# Tuning a nanobody against the MsrB domain of Treponema pallidum

The target is the MsrB domain of peptide methionine sulfoxide reductase MsrB/MsrA from Treponema pallidum.

Target sequence: MLANLQHLSDIQYRVTQQSATETPFKNEFWNSYQPGFYLDVVSGELLFLSEDKFDSGCGWPSFSAPAYARAVIEKEDRTHNMLRTEVRSRNANSHLGHVFKDGPPERGGLRYCINSAALRFVAR

Starting nanobody, numbered sequentially rather than by an antibody scheme: QVQLVESGGGLVQPGGSLRLSCAASGFTFSNYSMYWVRQPPGKGLEWVSGISNDGGTTIYADSVEGRFTIIRDNDKKMVYLQMTSLKTEDTAVYYCAKGRGKRSGKGDDYEGQGTQVTVSS

Predicted starting complex, target first:
């Protein structure tokens, strides 16, 4: 029997399960703005909307908000001698990335900096 | 005032079917994506399905893909969840939720009172 590991690629597994971070500017969605839905690659749960995506210049896809308030879980992260807020998915508890308070003020001031490998895209 | 009223839940045997309904009022329904979430006994909420504002795109959590169908009727301001091949794991209170519109920032979810679905022999 093939293990469910073939559902996730190596980078998808390392990001979602082991909290790895993708290479900036070398990931699927960092410069993508096609209308659609961003889902958790593990469970297919809804995480982000293309309408909330913006260009932050950070090299990963950035969103001003989750698709709905309870789509994500936020946890304190003290790794790398930094205090950051880790973002995880609600259903699958996948590591997604981090949220920062340096986002566009007109959109609420938040920047969800998310690894592309945690996401699957459905066009609208 | 935003209101969402869920109905159509009940007791059903495994393998059975149910159709949940959600009546929406108090907002411009056709401007918003709509979704279903559920709360299994003793567990947190989990997202189930979503539908775009015009009904052109539907999305499903992998656990329900192929068994559940989300439908909307913008004229009647209704959202439905057609559930088939029900499993005991589908036992939960089901809530209809309004997606975010075009406003910026972190949006609020709006959920109704919920409707109980119990899948049991």
């Amino acid at each position: 029997m093939l293990a469910n590991l073939q559902h996730l690629s190596d980078i998808q597994y390392r990001v979602t399960q082991q909290s790895a971070t993708e290479t900036p500017f070398k990931n699927e969605f960092w410069n993508s703005y096609q209308p659609g839905f961003y889902l958790d690659v593990v469970s297919g749960e809804l995480l982000f909307l293309s309408e909330d995506k913006f260009d932050s210049g950070c090299g990963w896809p950035s969103f001003s908000a989750p698709a709905y308030a309870r789509a994500v879980i936020e946890k304190e992260d003290r790794t790398h001698n930094m205090l950051r807020t880790e973002v995880r998915s609600r259903n699958a508890n996948s590591h997604l990335g981090h949220v920062f308070k340096d986002g566009p003020p007109e959109r609420g001031g938040l920047r969800y900096c998310i690894n592309s490998a945690a996401l699957r895209f459905v066009a609208r | 005032q935003v209101q969402l009223v869920e109905s159509g839940g009940g007791l059903v045997q495994p393998g059975g079917s149910l159709r949940l309904s959600c009546a929406a009022s108090g907002f411009t329904f056709s401007n918003y994506s709509m979704y279903w979430v559920r709360q299994p006994p003793g567990k947190g909420l989990e997202w189930v399905s979503g539908i775009s504002n015009d009904g052109g795109t539907t999305i499903y959590a992998d656990s329900v893909e192929g068994r559940f169908t989300i439908i909307r009727d913008n004229d009647k301001k209704m959202v439905y969840l057609q559930m088939t091949s029900l499993k005991t794991e589908d036992t939960a209170v089901y809530y209809c939720a309004k997606g975010r519109g075009k406003r910026s920032g972190k949006g609020d979810d709006y959920e109704g009172q919920g409707t109980q679905v119990t899948v049991s022999s």

Every structure and binding effect described here is a computed prediction, and none has been measured.

## 1. Arginine 100 to phenylalanine

Should arginine 100 become phenylalanine, the target is predicted to be held more weakly. The binder's Arg100 forms a salt bridge with target Asp52 and a hydrogen bond to the backbone of target Pro66. Phenylalanine can do neither, and the variant finds no reliable pose. The starting design remains the incumbent, the best so far.

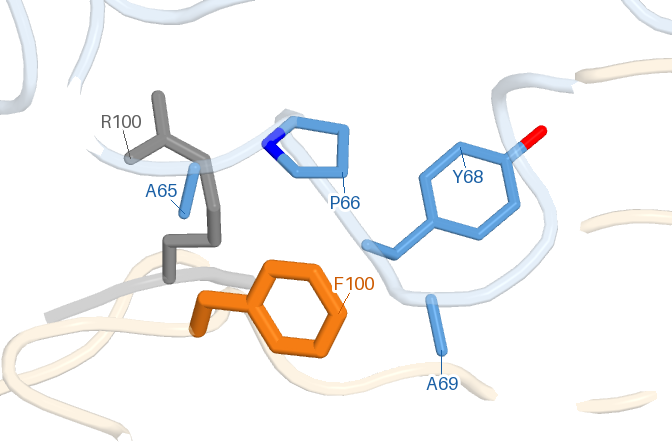
Arginine 100 to phenylalanine near target Ala65, Pro66 and Tyr68, with the old side chain gray, the new one orange and target residues blue. Throughout, dashed lines are the polar contacts of just the one model drawn; the text goes by what most predictions agree on, which may be fewer bonds.

## 2. Positions 59, 100 and 109

The variant combining isoleucine 59 to tyrosine, arginine 100 to valine and aspartate 109 to methionine is predicted to associate far less readily than the incumbent. The binder's Ile59 rests on a hydrophobic target patch of Phe37, Leu39, Leu46 and Val122. Crowding that patch while removing the arginine's salt bridge may be why no convincing complex forms.

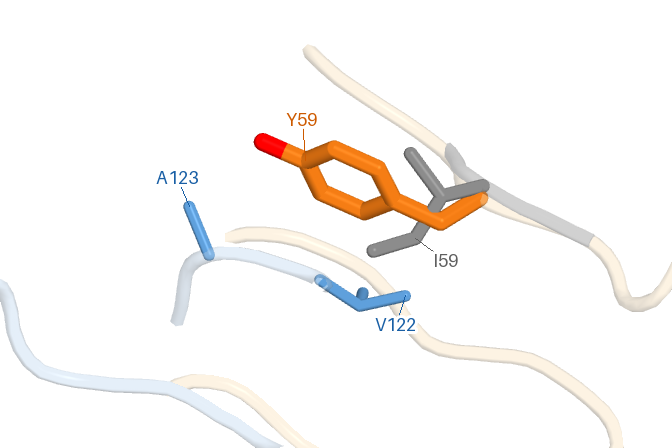
Isoleucine 59 to tyrosine, with target Val122 and Ala123.

## 3. Aspartate 109 to tyrosine

Here aspartate 109 to tyrosine is examined, and predicted binding is essentially unaffected. The aspartate only grazes target Tyr68 and Ala69, whereas the new ring packs against Tyr68. Binder Ser104 gains a hydrogen bond to target Asp52, but binder Ser52 leaves target Phe37 and Arg124, so the changes may cancel. The mutation is not kept.

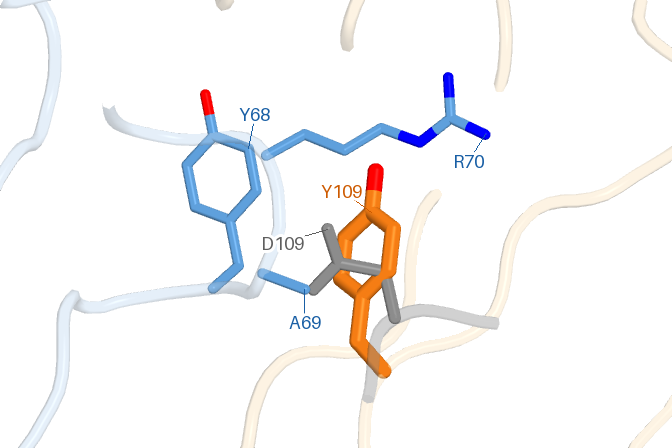
Aspartate 109 to tyrosine, with target Tyr68, Ala69 and Arg70.

## 4. Positions 59, 105 and 109

With isoleucine 59 to glutamine, glycine 105 to aspartate and aspartate 109 to isoleucine, the modelled grip is about the same, though the pose differs. Binder Gln59 touches target Val122 and hydrogen bonds to the neighbouring Ala123 backbone, while binder Ile109 covers target Leu46 and Leu49. These may offset losses, including the backbone bond from position 105 to target Arg107. The incumbent stays.

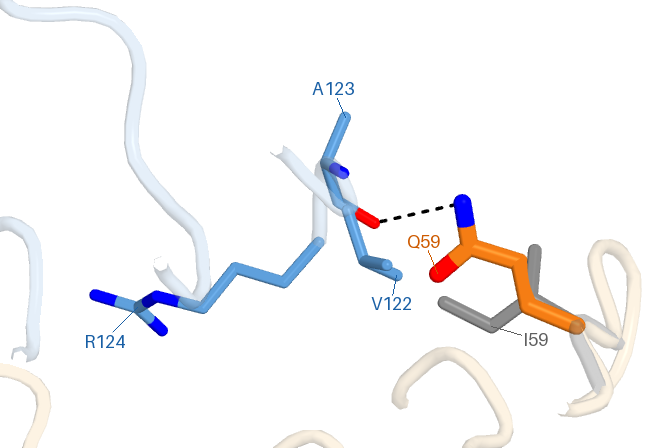
Isoleucine 59 to glutamine, with target Val122, Ala123 and Arg124.

## 5. Isoleucine 59 to valine

Should isoleucine 59 become valine, the predicted hold is far weaker, with no dependable pose. Valine is just one carbon smaller, which suggests that the original binding mode needs isoleucine's reach across target Phe37, Leu39, Leu46 and Val122.

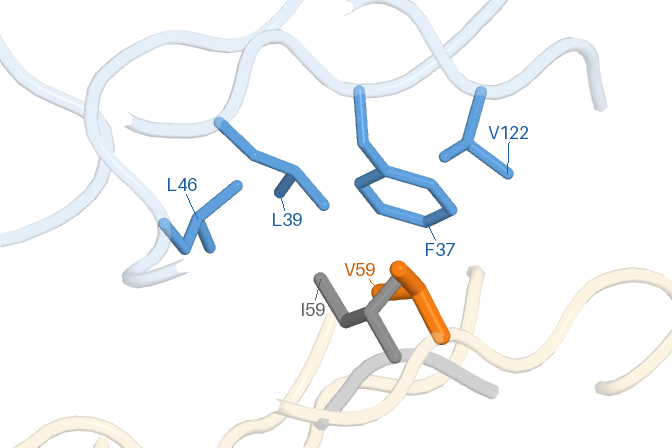
Isoleucine 59 to valine, with target Phe37, Leu39, Leu46 and Val122.

## 6. Aspartate 109 to leucine

The aspartate 109 to leucine variant is expected to associate far less readily, and it cannot be placed with confidence. The aspartate's faint contacts with target Tyr68 and Ala69 do not explain this, especially as tyrosine is tolerated here.

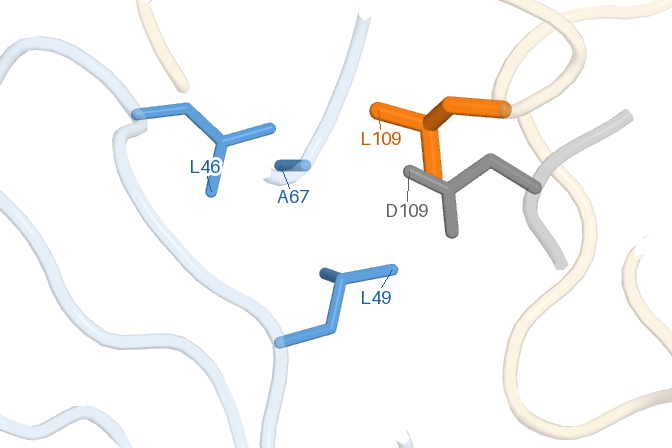
Aspartate 109 to leucine, with target Leu46, Leu49 and Ala67.

## 7. Positions 35, 107 and 109

Here tyrosine 35 to leucine, glycine 107 to phenylalanine and aspartate 109 to phenylalanine are examined together. Predicted binding is diminished. Binder Leu35 gains packing on target Leu46 and Tyr68, and binder Phe109 on target Ala67 and Tyr68, but binder Phe107 finds no lasting partner. Hydrogen bonds to target Asn91 and Ser43 disappear, perhaps outweighing the new contacts.

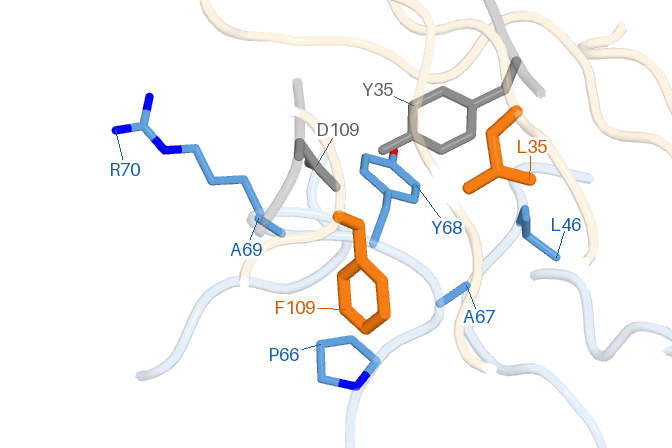
Aspartate 109 to phenylalanine and tyrosine 35 to leucine, with target Leu46, Ala67 and Tyr68.

## 8. Serine 33 to alanine

With serine 33 to alanine, the binder is predicted to grip better, and this variant becomes the incumbent. The serine only brushes target Phe37 and the alanine makes no consistent contact, so contacts do not explain the gain. Shedding a hydroxyl beside a hydrophobic surface might help.

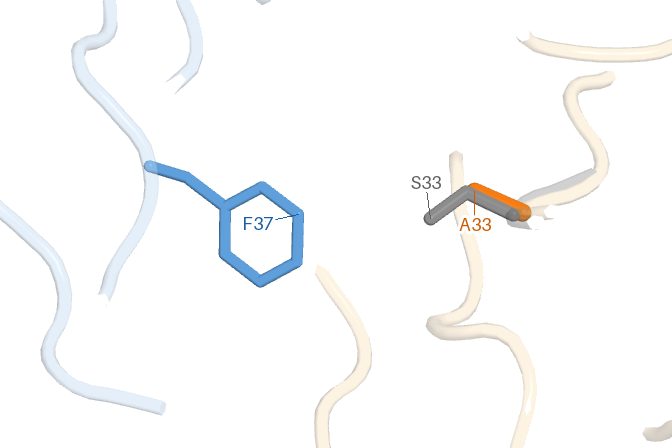
Serine 33 to alanine, with target Phe37.

## 9. Positions 100, 103 and 109

Should arginine 100, arginine 103 and aspartate 109 all become asparagine, the target is expected to be held more weakly. Removing binder Arg103 relieves a close approach to the like charge of target Arg107. However, the pose shifts, the salt bridge to target Asp52 goes, and position 109 loses the contacts it makes in the new incumbent with target Tyr68 and Ala69.

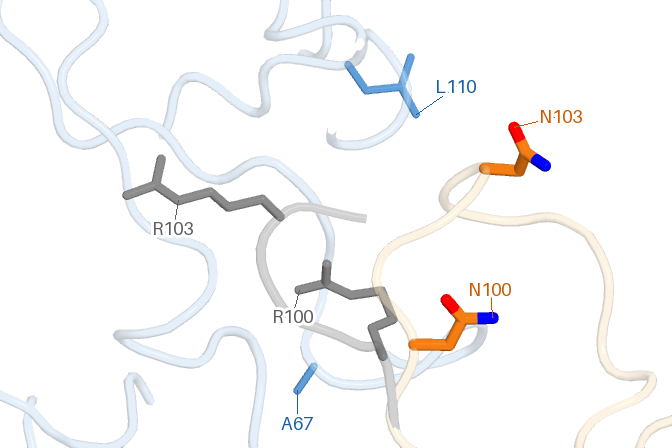
Arginines 100 and 103 to asparagine, with target Ala67 and Leu110.

## 10. Serine 52 to methionine

The serine 52 to methionine variant is predicted to associate slightly more readily, and it becomes the incumbent. The serine lies against target Arg124, while methionine reaches target Phe37 and Leu49, suitable partners for a flexible nonpolar chain. Binder Asp54 also gains a salt bridge with target Arg124. Losses elsewhere, including a backbone bond to target Ser43, may limit the benefit.

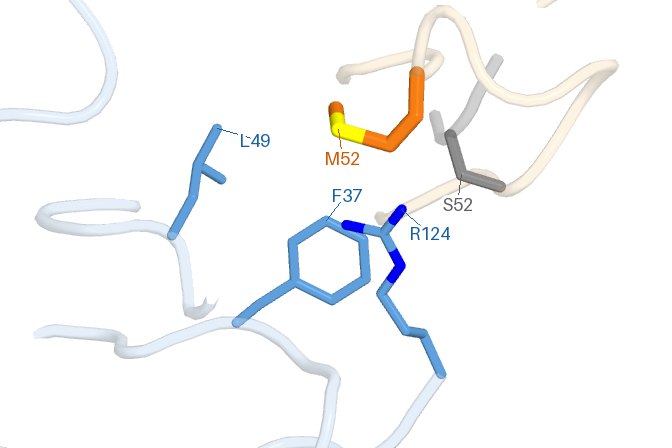
Serine 52 to methionine, with target Phe37, Leu49 and Arg124.

## 11. Serine 104 to histidine

Here serine 104 to histidine is examined, and computed binding is about unchanged. Histidine leans on target Arg107, which the serine hardly reaches, and binder Tyr35 gains a hydrogen bond to the backbone of target Ala67. Binder Arg100 meanwhile loses its packing on target Ala65. The added contacts bring no clear benefit, and the incumbent stays.

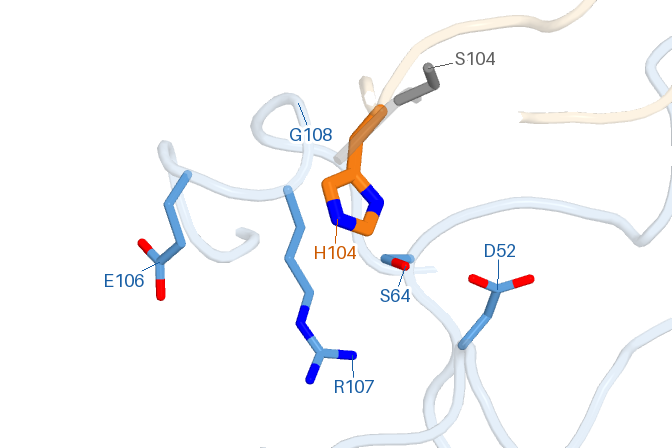
Serine 104 to histidine, with target Asp52, Glu106 and Arg107.

## 12. Positions 57, 58 and 59

With threonine 57 to aspartate, threonine 58 to methionine and isoleucine 59 to phenylalanine, the predicted grip is far worse, and no trustworthy pose emerges. Binder Thr57 and Ile59 both rest on target Phe37, which binder Thr58 only skims. Adding charge and bulk around that ring plausibly spoils the fit, though no single mutation can be blamed.

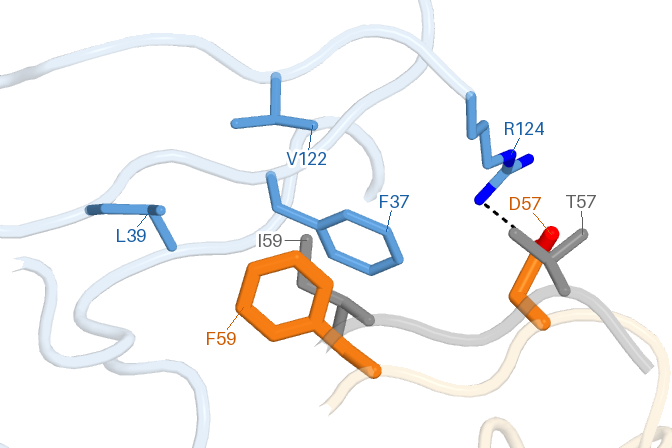
Isoleucine 59 to phenylalanine and threonine 57 to aspartate, with target Phe37, Val122 and Arg124.

## 13. Positions 52, 103 and 109

Should methionine 52 to tyrosine, arginine 103 to glutamate and aspartate 109 to tryptophan be adopted, the modelled hold is far weaker, without a settled pose. A rigid ring may not fit where methionine meets target Phe37 and Leu49. Tryptophan also replaces an aspartate that hydrogen bonds to the backbone of target Ala69.

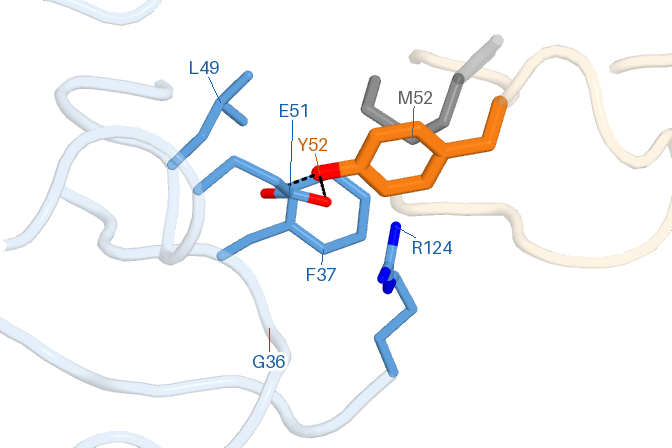
Methionine 52 to tyrosine, with target Phe37, Leu49 and Glu51.

## 14. Positions 53, 57 and 100

The variant carrying asparagine 53 to serine, threonine 57 to serine and arginine 100 to glycine is predicted to associate more readily, and all three mutations are carried forward. In a shifted pose, binder Ser57 hydrogen bonds to target Arg124, binder Ser53 approaches target Glu51, and binder Tyr35 settles on target Ala67.

Glycine gives up the salt bridge to target Asp52, so that bridge is dispensable in this setting. Smaller side chains may let the binder reseat, but their effects cannot be separated.

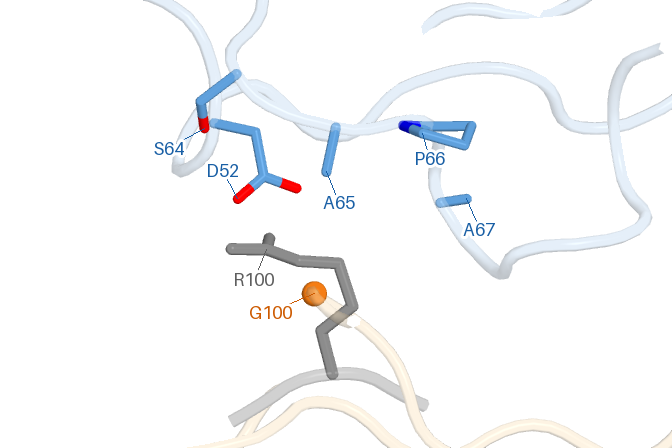
Arginine 100 to glycine, with target Asp52, Ala65, Pro66 and Ala67.

## 15. Positions 53, 59 and 99

Here serine 53 to histidine, isoleucine 59 to tryptophan and glycine 99 to tryptophan are examined. Predicted binding is greatly diminished, and the pose is uncertain. All three add bulk where the incumbent already meets the target: lightly at Glu51 and Ala67, and firmly at Phe37, Leu39 and Val122. Crowding is a plausible cause.

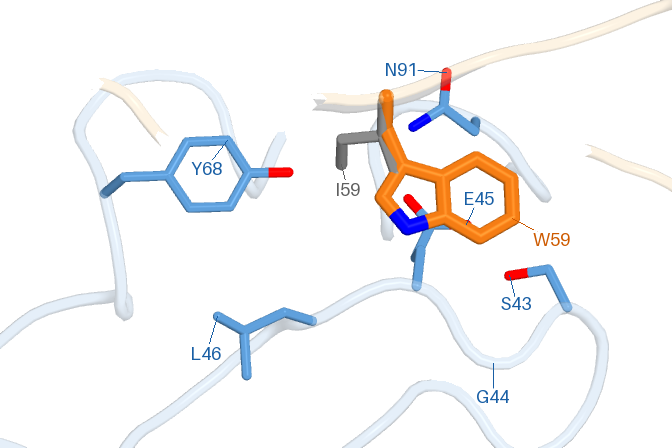
Isoleucine 59 to tryptophan, with the old binder overlaid on the new pose near target Glu45, Leu46 and Tyr68.

## 16. Positions 52, 102 and 109

With methionine 52 to threonine, lysine 102 to tyrosine and aspartate 109 to alanine, the binder is expected to grip better, and it becomes the incumbent. Binder Thr52 keeps target Phe37 but releases Leu49. Position 102 trades packing on target Leu110 for glancing contact with Arg107 and Gly108, and binder Ala109 just reaches target Ala69. These sparse contacts do not account for the gain or single out a mutation.

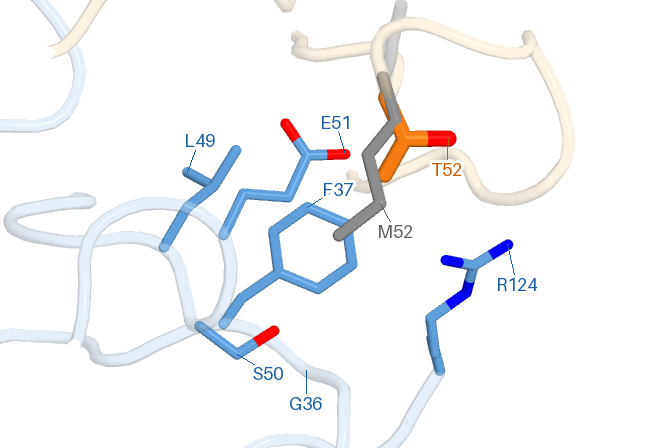
Methionine 52 to threonine, with target Phe37, Leu49 and Arg124.

## 17. Positions 35, 59 and 100

Should tyrosine 35 to isoleucine, isoleucine 59 to tyrosine and glycine 100 to tyrosine be adopted, the predicted hold is far weaker, with no credible pose. Binder Tyr35 by now spans target Leu46, Leu49, Ala67 and Tyr68, a surface isoleucine probably cannot cover. The new rings may also crowd the target around Phe37 and Pro66.

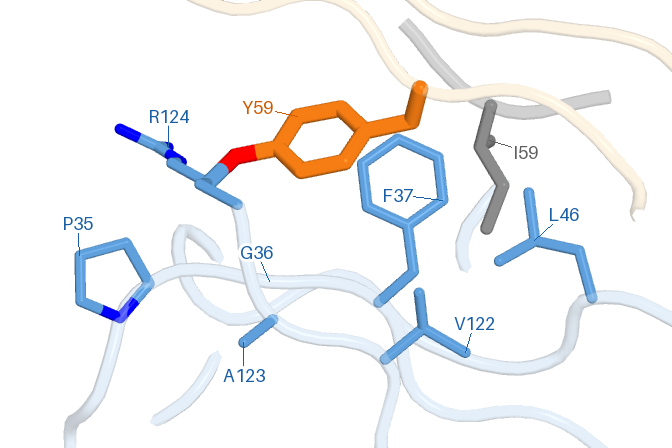
Isoleucine 59 to tyrosine, with target Phe37, Leu46 and Val122.

## 18. Serine 53 to asparagine

The serine 53 to asparagine variant, a return to the starting residue, is predicted to associate slightly less readily. In the incumbent, the serine hydrogen bonds to target Glu51, whereas asparagine has no stable partner. The salt bridge from binder Asp54 to target Arg124 also goes, although other contacts form. This suggests a modest benefit from the short hydroxyl side chain.

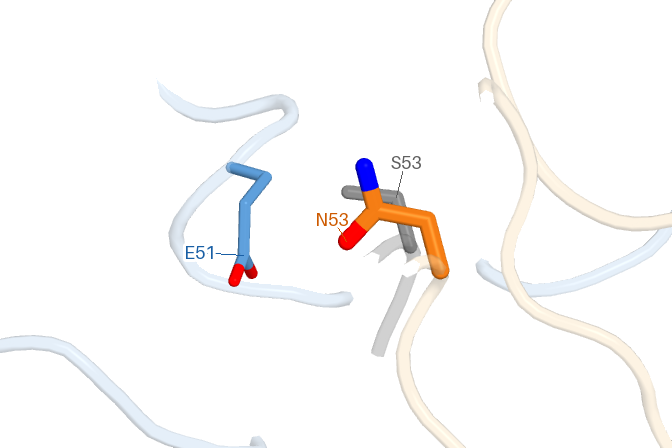
Serine 53 to asparagine, with target Glu51.

## 19. Positions 59, 98 and 102

Here isoleucine 59 to leucine, lysine 98 to valine and tyrosine 102 to aspartate are examined. Computed binding is sharply diminished. Leucine still meets target Phe37 and Val122, but the pose shifts. Binder Tyr35 loses target Ala67 and Tyr68, and binder Trp47 loses target Glu45. The new valine and aspartate offer little contact in return, so the damage may lie in those lost aromatic contacts.

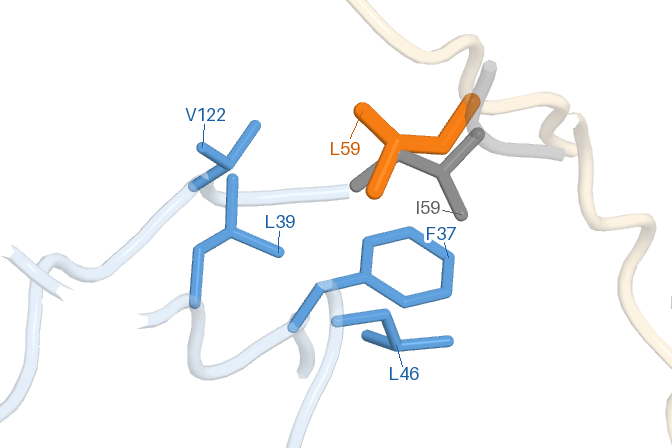
Isoleucine 59 to leucine, with target Phe37, Leu39, Leu46 and Val122.

## What this target wants

The best design is variant 16, predicted to bind far better than the start and with a confidently modelled interface. Its new residues are Ala33, Thr52, Ser53, Ser57, Gly100, Tyr102 and Ala109.

Final sequence: QVQLVESGGGLVQPGGSLRLSCAASGFTFSNYAMYWVRQPPGKGLEWVSGITSDGGSTIYADSVEGRFTIIRDNDKKMVYLQMTSLKTEDTAVYYCAKGGGYRSGKGDAYEGQGTQVTVSS

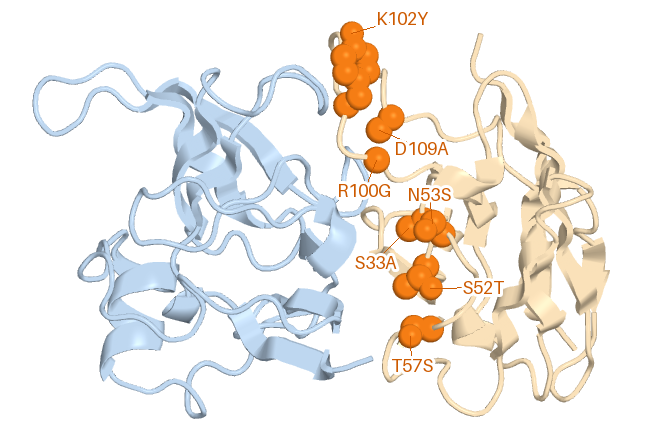
The final complex, with the target pale blue, the binder pale orange and side chains that differ from the start as orange spheres.

The predictions favor a closely fitted hydrophobic centre. The binder's aromatic Tyr35 and Trp47, helped by Val37, cover the target around Leu46 and Tyr68. Binder Thr52, Ser57 and Ile59 gather on target Phe37, with the isoleucine also reaching target Val122.

Around that centre, the favored design supplies polar partners for charged residues. Binder Ser53 meets target Glu51, binder Asp54 and Ser57 hold target Arg124, and binder Glu111 pairs with target Arg70, against which binder Leu45 also rests. Small residues suit several binder positions: alanine at 33 helps by itself, while glycine at 100 and alanine at 109 appear only within successful combinations.

The predictions mostly disfavor replacing the binder's Ile59. Valine alone is very costly, every combination with leucine or an aromatic there fares far worse, and glutamine only breaks even alongside other mutations in a different pose. They also argue against phenylalanine at 100, leucine at 109 and combinations that remove binder Tyr35 or add several large rings at once.